User: A loop phenylalanine of the target, 5-formyltetrahydrofolate cyclo-ligase from Pseudomonadota, touches both helices of a 63-residue minibinder.

The target sequence is: MDDLKSMKDTLRAEAKCARGLLNLDSSQHKALCTHLFDNVAIDENTVIAAYWPKDRELDTHVLIDECLERGGKVALPIIEKAQRILKFAQYDHNTDLMSGQFGVLHPVVGEDTVFLEPDIFLVPLLAFDRKGYRLGYGGGYYDATLAHYREKKDITAIGVGYAQQACLFNLPAEEHDIKMDWIITEQSAQSFI

The starting binder, our first parent sequence, is: MRRRVRRQRRMLERMAAEFVDDARDLLGSGDGTSPEDKLRLIARTLRMLRAFQRYIRRLERQA

In silico complex, binder last:
């Protein structure tokens, strides 16, 4: 659908520009963690797919550190252009990172690499609406990945963003767009379950 | 084409109507968001709608 793609690309450009003006201070990062971890239980069997922040993405380092401190496992996505379903490689503070597709850092892949099947997905976004849809970067990686994992197991999809990324109209949703289970910001945790 | 422009104008009109409802709900909420932050969010959403309006105007000139 050319109309929806054109609208989404126009909205993406504006959302990227607006995101460049946003940041969180340390108390807001703490609030973000509180909103996430008050609503999501973490133990040694929990696997969280995070993202490593790039450019002006909301900084997830505090979330990643807190997950590891709570005993959870963290995995980071490896993006391959030919593959819409992301793989997730285990990360901890001893893991070396390398630059991958689109300049996204991910764990160095080798014989010792541990790939995990996440239970919880922290999903980056440019904007979100009150129905739980997000505006992503346009590659469809998370939509395809979340659909794939939902067929295999119970998972939780969590859009992570700044409160100011809320969109006061319904984002155009295509058939394959995945609604988030949660949108979590420094100001709130909102459920769409 | 002219049908594409009409569809996109209808999309913009729907989004604008939703914006009015959501902005009213935001302004009336007691969720602790400062009035300044509420106004910033409203202004940002309006910029998104205006950006889409400009895109539609470019399509009209090309048609």

How should I read the results of mutating the binder?

Reply: All structures and binding outcomes here come from computation, not experiment. Each design is compared with the parent sequence, the best so far.

User: What about arginine in place of Met11 and aspartate in place of Met15? Both methionines touch target Met7, the first also Asp3 and the second Phe169.

Reply: The pair is disfavored by the calculation. Arg11 meets target Met7 and Pro172, while Asp15 keeps only Phe169. Charges probably suit this greasy patch poorly, though neither mutation is tested alone.

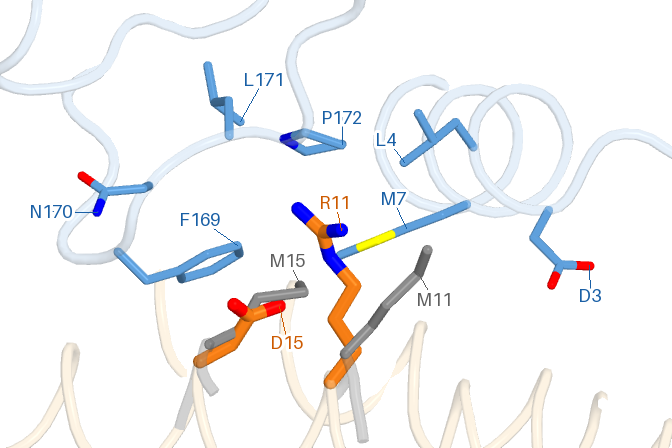
Arg11 and Asp15 near target Met7, Phe169 and Pro172, with old side chains gray, new ones orange and target residues blue. The close-ups each come from a single predicted structure, whose polar contacts are dashed; a bond that most other predictions lack is treated as absent in the text.

User: And glycine in place of Asp22, with glutamate in place of Ala23? Asp22 forms a salt bridge with target Arg130 and rests on Leu168, which Ala23 grazes.

Reply: This is predicted to be neutral. Both new residues merely brush the target and the salt bridge disappears, so it seems dispensable.

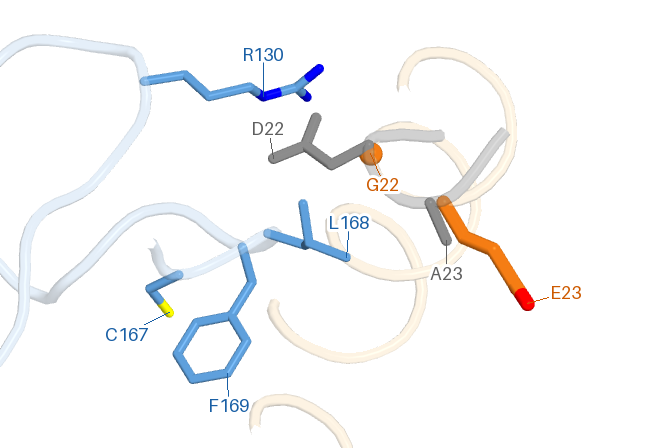
Gly22 and Glu23 near target Arg130 and Leu168.

User: Leu49 sits against target Phe169. What does phenylalanine in place of Leu49 do?

Reply: The predicted effect is strongly negative. Phe49 makes no lasting target contact, perhaps because the larger ring cannot fit where leucine does.

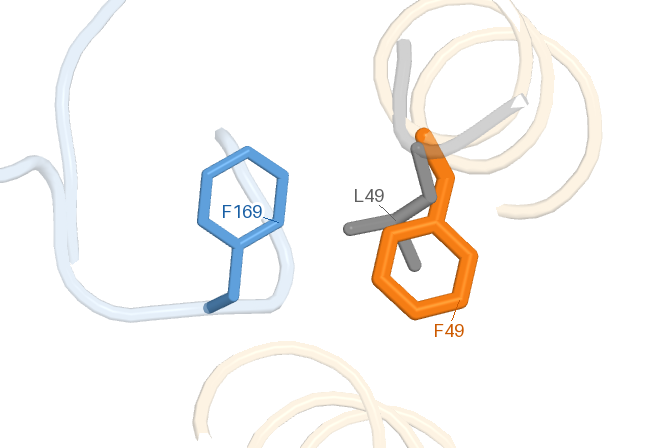
Phe49 with target Phe169.

User: What of histidine in place of Glu18, plus leucine in place of Met48? Glu18 touches target Phe169 and hydrogen-bonds to Asn170's side chain and backbone. Met48 touches target Leu11 and Glu14.

Reply: The combination is predicted to be deleterious. Leu48 adds target Ala15 and Phe169, but His18 loses the bond to Asn170's backbone, and binder Arg44 loses backbone bonds to target Leu126 and Ala166. Those losses may explain it.

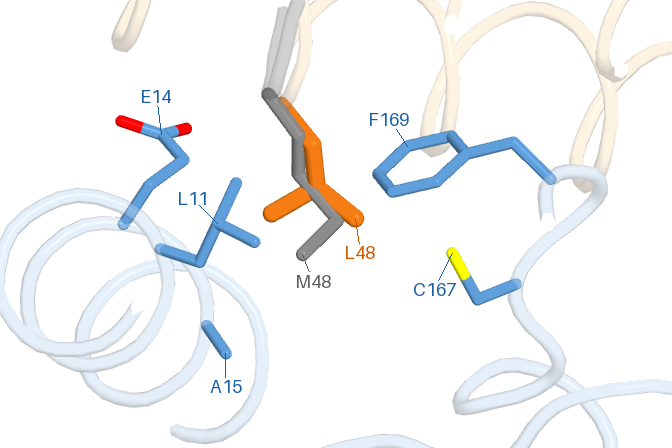
Leu48 among target Leu11, Glu14, Ala15 and Phe169.

User: How about histidine in place of Arg47, which pairs with target Glu14, and arginine in place of Met48, which lies against Leu11 and Glu14?

Reply: The calculation strongly disfavors this design, and it yields no reliable bound arrangement. Losing a salt bridge or burying a charge could be responsible.

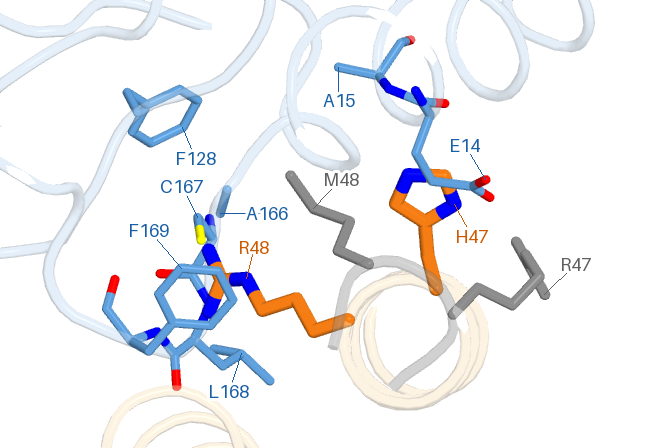
His47 and Arg48, overlaid on the parent pose, near target Glu14 and Phe169.

User: Binder Arg4 forms a salt bridge with target Asp3 and a hydrogen bond with Ser6. And lysine in place of Arg4?

Reply: The predicted effect is negligible. Lysine loses Ser6 but keeps the salt bridge, so either positive side chain appears to serve.

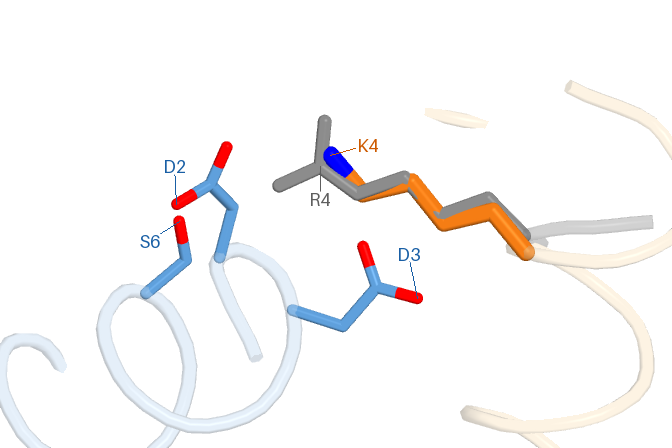
Lys4 near target Asp3 and Ser6.

User: Take arginine in place of Met48 alone, at that contact with target Leu11 and Glu14.

Reply: It is predicted to be highly deleterious, again without a trustworthy pose. This mutation suffices to do the damage, probably by forcing a charge into a largely hydrophobic pocket.

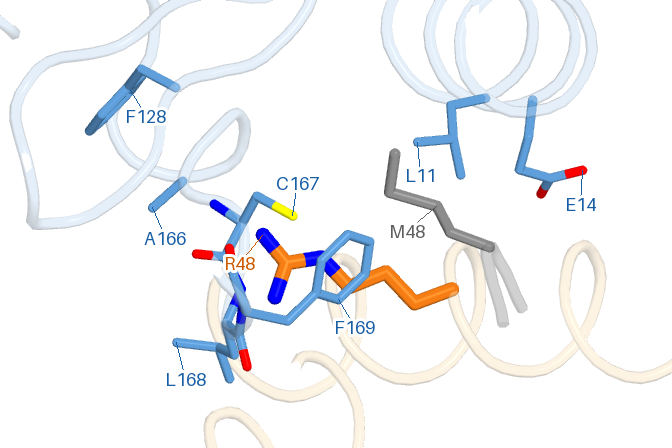
Arg48, overlaid on the parent pose, near target Leu11, Glu14 and Phe169.

User: What about asparagine in place of both Asp37 and Leu49? Asp37's backbone hydrogen-bonds to target Gln164, and Leu49 contacts Phe169.

Reply: The predicted effect is strongly negative, and the binder cannot be placed with confidence. A polar group beside Phe169 is the likelier cause, since asparagine could retain a backbone bond at 37, but the mutations are not separated.

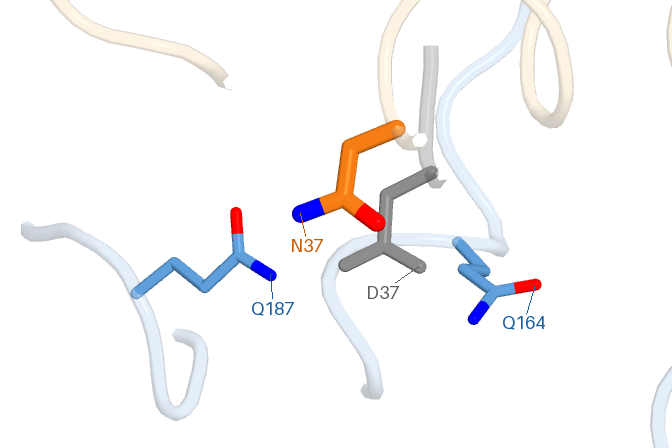
Asn37 with target Gln164 and Gln187.

User: And valine in place of Glu18, the residue touching target Phe169 and bonding to Asn170?

Reply: Valine is disfavored by the calculation. It still touches Phe169 but cannot make those hydrogen bonds. Together with the histidine design, this suggests that the full grip on Asn170 matters.

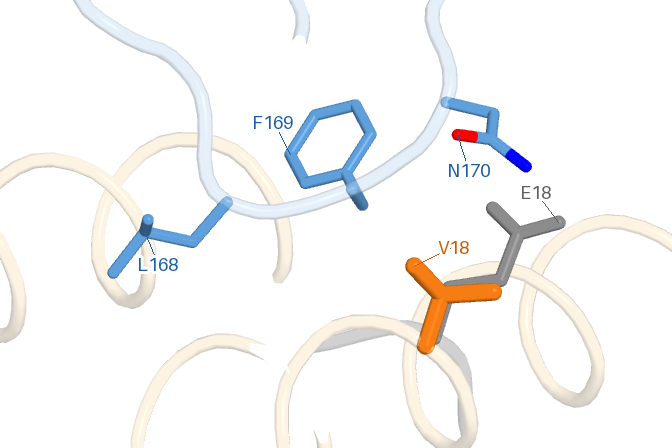
Val18 near target Phe169 and Asn170.

User: Phe52 leans on Met7 and Thr10 of a target helix. How does leucine in place of Phe52 fare?

Reply: It is predicted to be beneficial, and this design becomes the parent sequence. Leu52 keeps both contacts and adds target Leu11. The smaller branched side chain may nestle against the helix more closely than a ring.

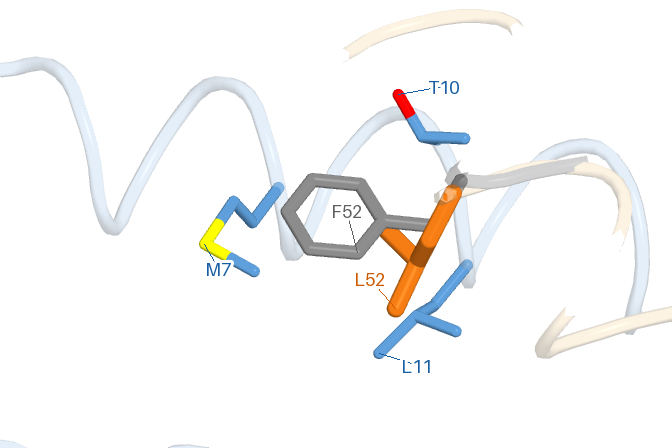
Leu52 with target Met7, Thr10 and Leu11.

User: What about asparagine in place of Asp22, with leucine in place of Met48? Asp22 contacts target Arg130 and Leu168, while Met48 now touches Leu11, Glu14, Cys167 and Phe169.

Reply: The calculation favors the pair, and both join Leu52 in the parent sequence. Asn22 hydrogen-bonds to target Arg130 and the backbone of Leu168, while Leu48 exchanges Cys167 for Ala15. The amide's ability to donate a hydrogen bond may help, as may leucine's fit. Neither earns sole credit, and Leu48 also appears in the disfavored His18 design.

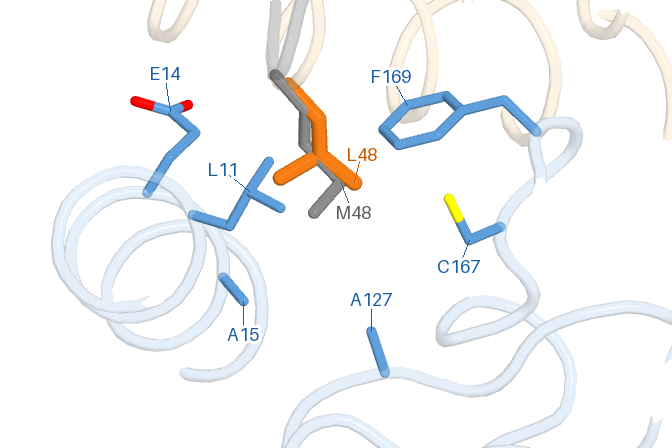
Leu48 among target Leu11, Ala15, Cys167 and Phe169.

User: Thr45 bonds to the backbone of target Leu168 and nestles against it and Phe169. What does arginine in place of Thr45 do?

Reply: The predicted effect is sharply negative. Arg45 lies along target Gln165 through Leu168, losing the hydrogen bond and Phe169, while binder Asp37 and Leu41 lose their bonds to Gln164. The long side chain probably crowds the loop.

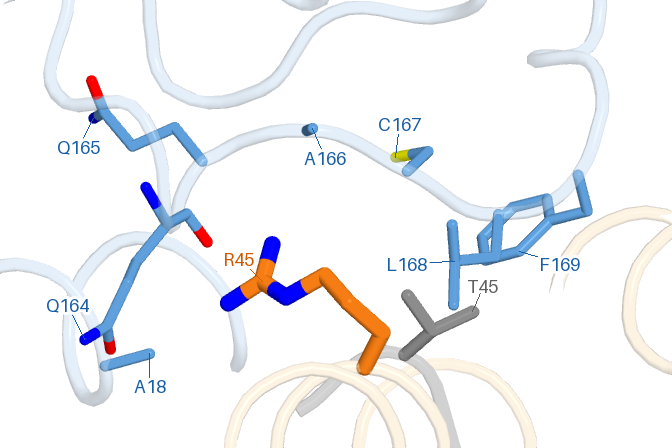
Arg45 beside the target stretch from Gln164 to Phe169.

User: Consider glutamate in place of Asp25, which pairs with target Arg130, and valine in place of Leu41, which touches Gln164, Ala166 and Leu168.

Reply: They are predicted to be neutral, so the parent sequence stays. Glu25 preserves the salt bridge. Val41 loses Gln164, including a hydrogen bond from its own backbone, but keeps the nonpolar contacts, which may be enough.

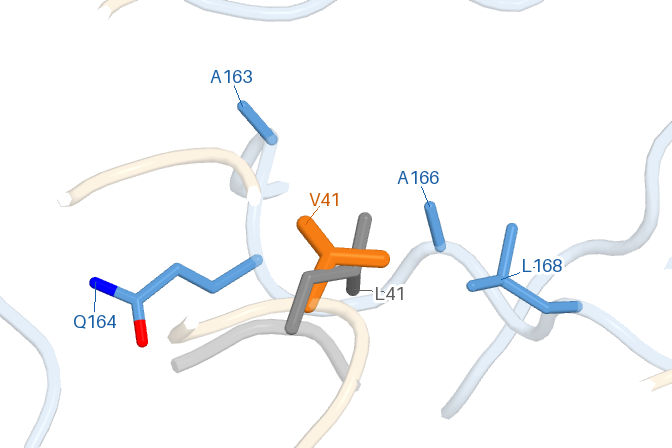
Val41 with target Gln164, Ala166 and Leu168.

User: And valine in place of Leu41 again, with phenylalanine in place of Met11, which now touches target Leu4 and Met7?

Reply: The calculation shows little change. Phe11 keeps the same partners, suggesting room for a ring, and Val41 again holds Ala166 and Leu168.

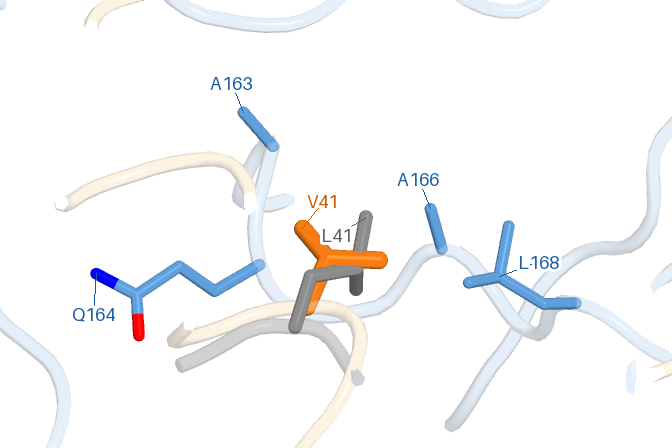
Val41 near target Ala163, Ala166 and Leu168.

User: What about valine in place of Leu41 by itself, against target Gln164, Ala166 and Leu168?

Reply: This too is predicted to be neutral. The Gln164 contact goes, as do binder Arg44's bonds to the backbone of target Leu126 and Gln165. These seem individually expendable, which weakens the case that Arg44 explains the His18 result.

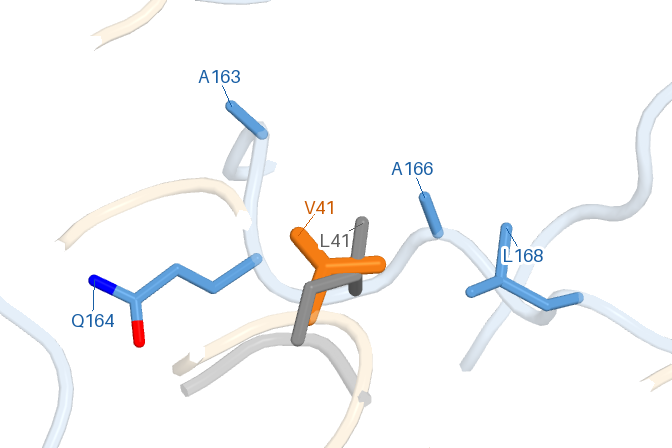
Val41 beside target Gln164, Ala166 and Leu168.

User: Binder Arg9 has no consistent target contact. And tryptophan in place of Arg9?

Reply: The predicted effect is negligible. Tryptophan makes no consistent contact either, presumably because the position lies outside the interface.

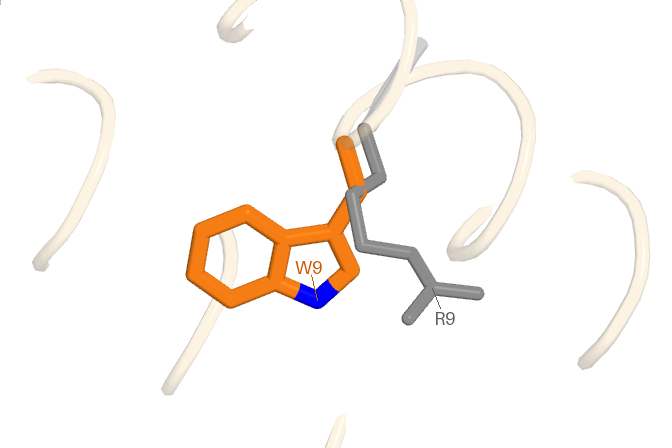
Trp9, with no target residue close enough to be drawn.

User: Which design is best overall?

Reply: The one carrying Asn22, Leu48 and Leu52, which is favored over the start and has a confidently predicted interface.

Its sequence is: MRRRVRRQRRMLERMAAEFVDNARDLLGSGDGTSPEDKLRLIARTLRLLRALQRYIRRLERQA

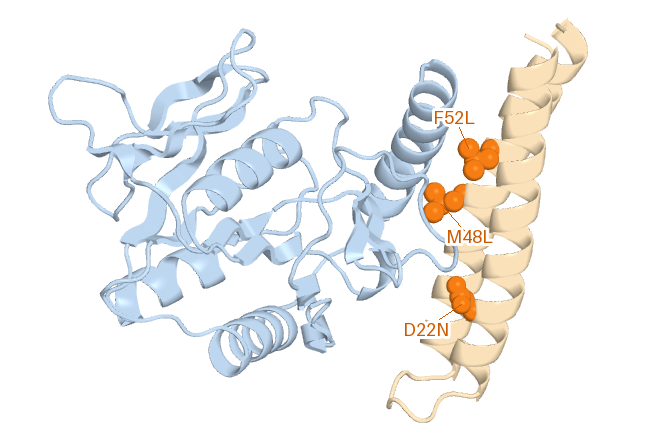
The final complex, target pale blue and binder pale orange, with side chains that differ from the start as orange spheres.

User: What does this target want from a binder?

Reply: The predictions favor medium-sized hydrophobic side chains against target Met7, Leu11 and Phe169: leucine at binder positions 48, 49 and 52, and probably nonpolar residues at 11 and 15. Along the target loop they favor Glu18 bonding to Asn170, and compact Thr45 and probably Asn22 bonding to Leu168's backbone. Position 41 accepts leucine or valine, and positions 4, 9 and 25 tolerate the mutations tried. The predictions argue against arginine at 45 or 48, a ring or probably a polar group at 49, charges at 11 and 15 together, and giving up Glu18's hydrogen bonds.